Engineer: The target is bovine interleukin-2: APTSSSTGNTMKEVKSLLLDLQLLLEKVKNPENLKLSRMHTFDFYVPKVNATELKHLKCLLEELKLLEEVLNLAPSKNLNPREIKDSMDNIKRIVLELQGSETRFTCEYDDATVNAVEFLNKWITFCQSIYSTMT

The starting minibinder is: DDEEAERQYQEARRLYREIAERDPGSEEAEEAQQIYTDFVGFYDLLSSPGLTPNQKERVRAQLSRLLADLREVLAEQEARLAQ

Analyst: All structures and outcomes here are computed rather than measured, with each effect judged by comparing predicted interfaces.

Engineer: After Arg58Phe and Arg65Ser, how well does this binder bind?

Analyst: Far less well, by prediction. In the binder's third helix, Arg58 forms a salt bridge with target Glu63, and Arg65 with target Asp43. The variant has no reliable placement, possibly because it gives up both charge pairs.

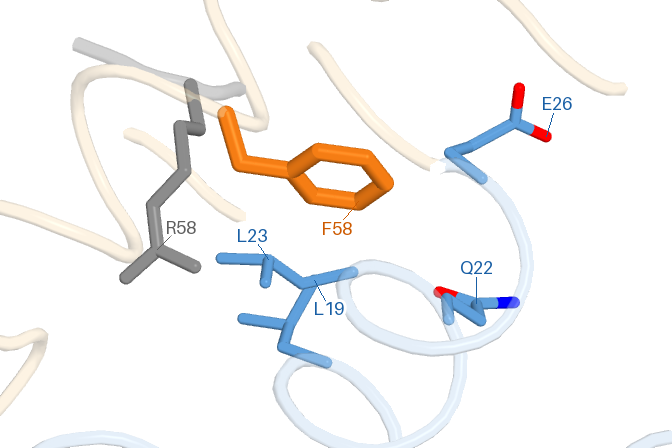
Arg58Phe, with the old binder overlaid on the new pose: old side chain gray, new orange, and target Leu19, Gln22, Leu23 and Glu26 blue. Each close-up shows one of several predicted models, with close polar atoms joined by dashes; only those that persist from model to model count as bonds in the text.

Engineer: Is the Leu51Phe, Asp69Ile variant a weaker or stronger partner?

Analyst: Weaker, the prediction says. Binder loop residue 51 goes from grazing target Leu66 to resting against target Lys65 and Glu69, while binder Val59 loses target Phe42. Binder position 69 has no steady contact either way. The larger loop residue may disturb nearby packing, but neither mutation is isolated.

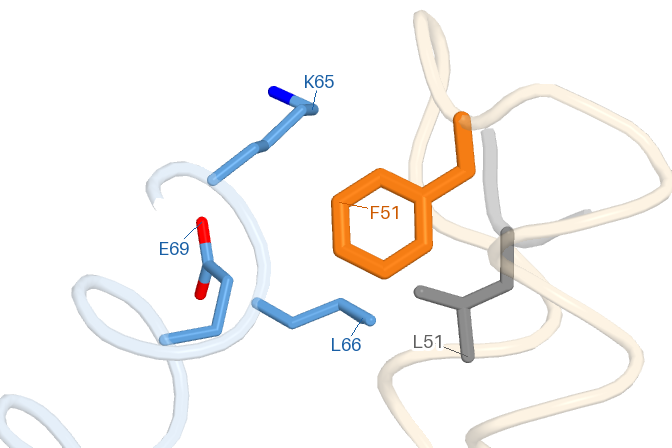
Leu51Phe with target Lys65, Leu66 and Glu69.

Engineer: Would Asp38Gln with Arg58Val be preferred over the parent?

Analyst: Yes, it is predicted to bind far better, and becomes the parent. Binder position 38, in the second helix, trades a salt bridge with target Arg38 for contact with target Pro75, while binder Glu31 and Asp69 take up that arginine. Binder Val58 lies against target Phe42, Asp43 and Tyr45, a largely aromatic patch that plausibly suits a compact nonpolar group. Target Glu63 loses its salt bridge but gains a hydrogen bond from binder Gln55.

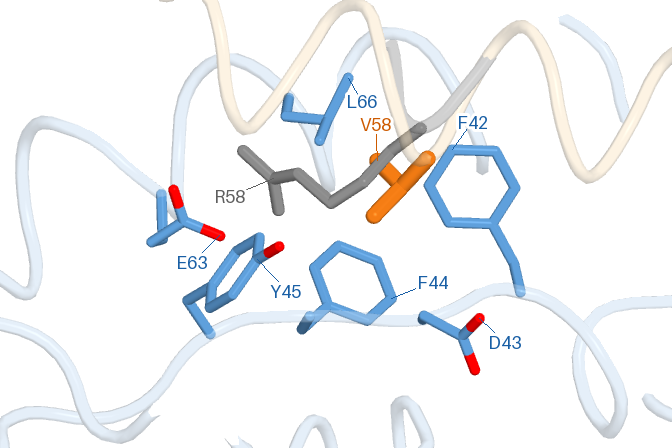
Arg58Val with target Phe42, Asp43, Phe44, Tyr45, Glu63 and Leu66.

Engineer: Is the Ser48Val, Gln62Phe variant stronger or weaker than this parent?

Analyst: Neither; its predicted binding is about on par, so the parent stays. Binder Phe62 keeps glutamine's contact with target Phe42 and adds Thr41, while binder Val48 newly brushes target Lys65 and Glu69. Lost polar links to target Glu63 and Asp43 may offset that packing.

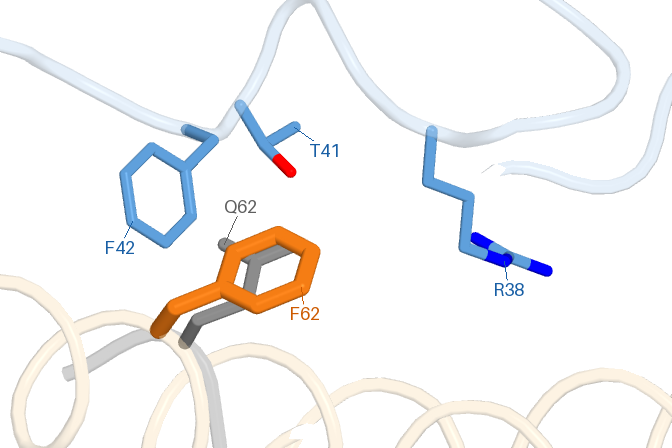
Gln62Phe with target Arg38, Thr41 and Phe42.

Engineer: Does Gln38Asp with Gly41Ala improve, impair or maintain binding?

Analyst: It is expected to impair it greatly. Binder position 38 still meets target Pro75. Binder Ala41 presses on target Leu73, which glycine only skims, and binder Phe42 loses that leucine. The restored charge or the added methyl could be responsible, though the contacts hardly explain so large a drop.

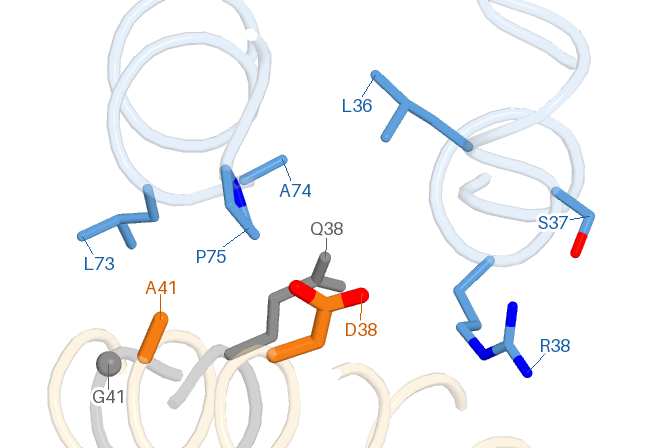
Gln38Asp and Gly41Ala with target Leu36, Ser37, Arg38, Leu73, Ala74 and Pro75.

Engineer: How does Glu31Asp with Ala75Glu stack up against the parent?

Analyst: Roughly level in predicted binding, and neither is kept. The shorter binder Asp31 loses the salt bridge to target Arg38, and binder position 75 has no stable contact before or after. That bridge seems dispensable here, perhaps offset by a new hydrogen bond from binder Gln38 to the backbone of target Ser37.

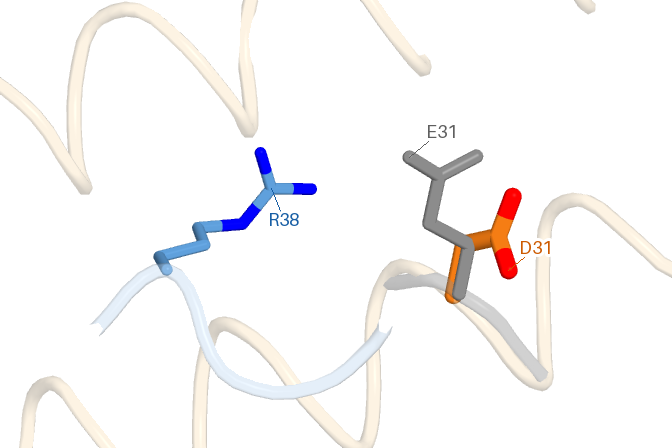
Glu31Asp with target Arg38.

Engineer: How well does it bind after Gln38Asp and Gln62Lys?

Analyst: Much less well, as modelled. Binder position 38 moves from target Pro75 to Met39. Binder Lys62 leaves target Phe42 for Arg38, hydrogen bonding to its backbone, and binder Glu31 loses its salt bridge. A positive charge beside that arginine may be unfavorable, though Asp38 could also account for the loss.

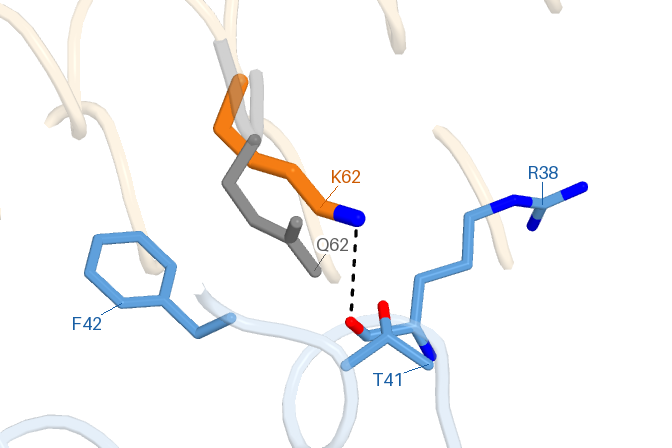
Gln62Lys with target Arg38, Thr41 and Phe42.

Engineer: Do Val58His and Asp69Ser make a weaker or stronger partner?

Analyst: Weaker, it appears from the prediction. Binder His58 keeps target Tyr45, reaches Tyr109 and hydrogen bonds to Glu63, but gives up target Phe42 and Asp43. Binder Ser69 touches target Met39 instead of pairing with Arg38. The whole binder shifts, and its Phe42 loses target Phe42 and Leu73, so the cost may lie in hydrophobic packing.

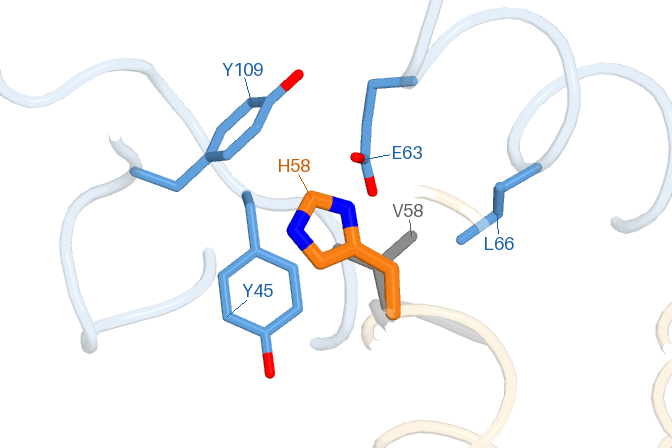
Val58His, with the old binder overlaid on the new pose, and target Tyr45, Glu63, Leu66 and Tyr109.

Engineer: Would Val58Arg alone be preferred?

Analyst: No, the parent is predicted to bind better. Arginine covers the same patch as valine, adding a salt bridge to target Glu63 and a hydrogen bond to the backbone of target Asp43. However, binder Gln55 loses its hydrogen bonds to target Glu62 and Glu63, and binder Asn54 loses target Tyr45. This trial isolates valine's advantage, which may be that it leaves its neighbors room.

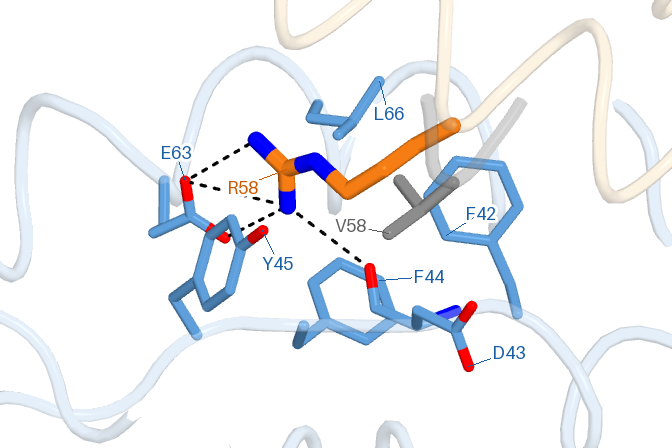
Val58Arg with target Phe42, Asp43, Phe44, Tyr45, Glu63 and Leu66.

Engineer: Is the Asn54Asp, Val59Ile variant stronger or weaker than the parent?

Analyst: Far weaker, by prediction. In the parent, binder Asn54 rests on target Tyr45, and binder Val59 grazes target Phe42 and Leu66. The variant cannot be placed with confidence. An added negative charge might be repelled by target Glu62 and Glu63, but there are no dependable contacts to confirm it.

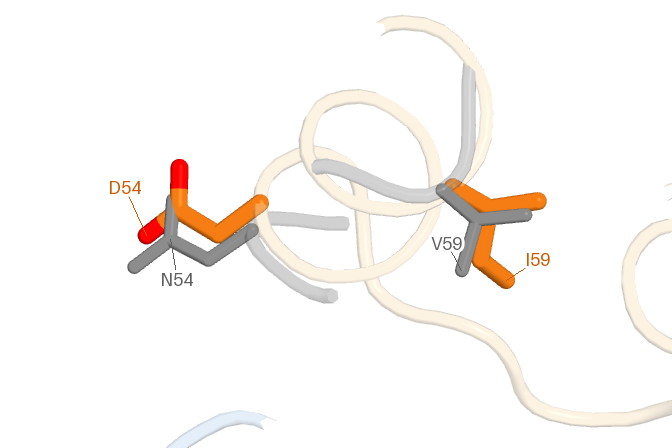
Asn54Asp and Val59Ile, with the old binder overlaid on the new pose and no target residue near enough to draw.

Engineer: Would you estimate that Tyr43Lys with Gln62Phe improves, impairs or maintains binding?

Analyst: It slightly improves predicted binding, and both mutations carry forward. Binder Phe62 spans target Arg38, Thr41 and Phe42, where glutamine meets only the last. Binder position 43 has no steady contact in either form, and binder Arg65 loses its bridge to target Asp43. The ring's wider coverage may help, but it comes out level alongside Ser48Val, so the credit is uncertain.

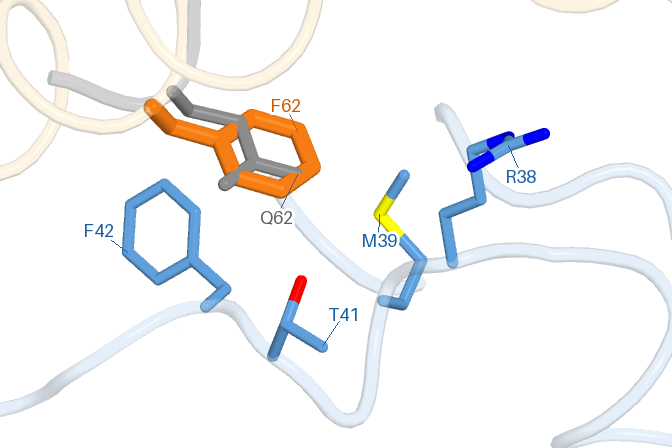
Gln62Phe with target Arg38, Met39, Thr41 and Phe42.

Engineer: How does Gln38Asp with Asn54Asp compare with the new parent?

Analyst: Far behind in computed binding. In the parent, binder Gln38 lightly touches target Leu36, Ser37, Arg38 and Leu73, and binder Asn54 sits against target Tyr45. With both amides turned into acids, no trustworthy pose emerges. Each mutation appears in earlier large losses, suggesting that negative charge is unwelcome at these positions.

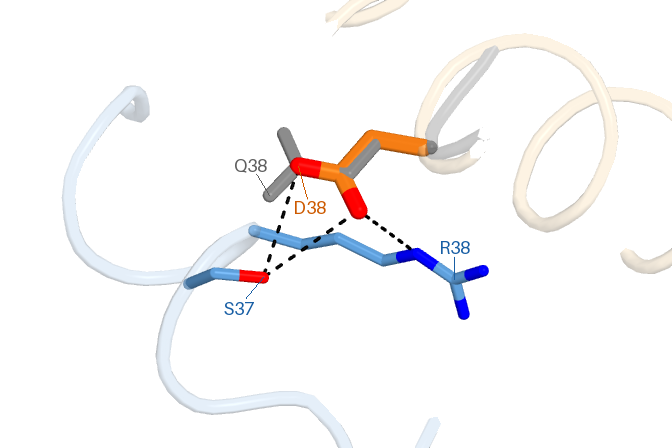
Gln38Asp, with the old binder overlaid on the new pose, and target Ser37 and Arg38.

Engineer: After Ile35Val and Val59Ile, how well does it bind?

Analyst: A little better, as modelled, making this the parent. Binder Val35 eases away from target Arg38, while binder Ile59 keeps target Phe42 and adds Leu66, perhaps filling a hydrophobic gap. Either could supply the gain. Since isoleucine is tolerated here, Asn54Asp looks the likelier cause of their earlier joint loss.

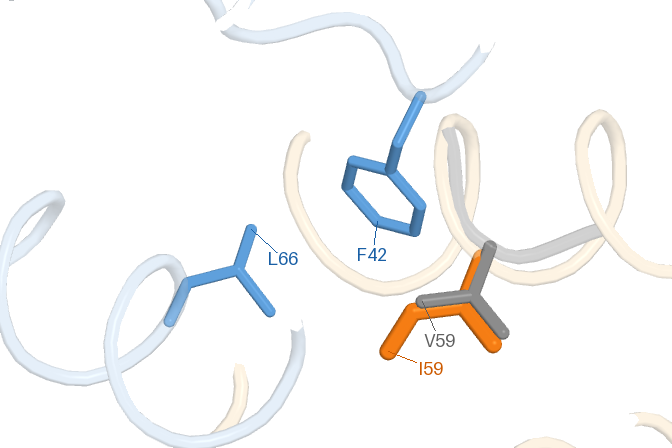
Val59Ile with target Phe42 and Leu66.

Engineer: Is the Glu57Phe variant a weaker or stronger partner?

Analyst: Slightly stronger in the prediction, and it is kept. Binder Glu57 hydrogen bonds to target Tyr45, whereas phenylalanine only brushes it. The contacts do not explain this gain.

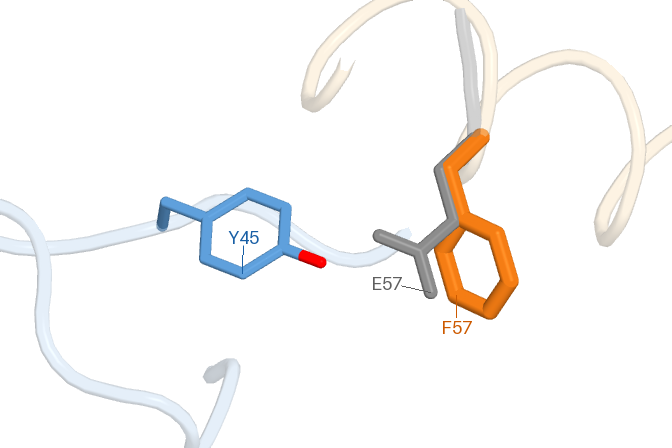
Glu57Phe with target Tyr45.

Engineer: Which design is best overall?

Analyst: The one carrying Ile35Val, Asp38Gln, Tyr43Lys, Glu57Phe, Arg58Val, Val59Ile and Gln62Phe. It has a confidently modelled interface and is predicted to bind far better than the start: DDEEAERQYQEARRLYREIAERDPGSEEAEEAQQVYTQFVGFKDLLSSPGLTPNQKFVIRAFLSRLLADLREVLAEQEARLAQ

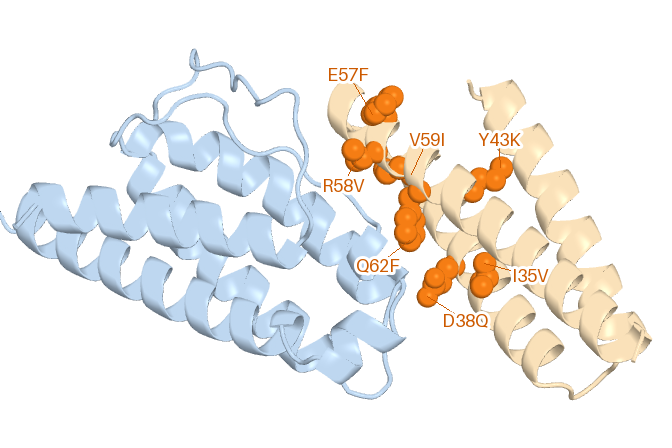
The final complex, with the target pale blue, the binder pale orange and side chains that differ from the start as orange spheres.

Engineer: What does this target want from a binder?

Analyst: The predictions favor a nonpolar cluster around target Phe42, built from the binder's second and third helices: compact Val58, branched Ile59, and aromatic Phe42 and Phe62. Of these, only valine's benefit is isolated. Binder Phe42 and Leu45, never mutated, extend the packing to target Leu73.

Polar groups surround that cluster. Binder Asn54 rests on target Tyr45, binder Gln55 hydrogen bonds to target Glu63 and the Glu62 backbone, and acidic binder Glu31 and Asp69 pair with target Arg38, though the Glu31 bridge seems optional.

On the binder, the predictions disfavor arginine at 58. Less certainly, because they appear only in paired mutations, they disfavor rings at 58, aspartate at 38 or 54, and lysine at 62. They also suggest avoiding a salt bridge that costs neighboring residues their contacts.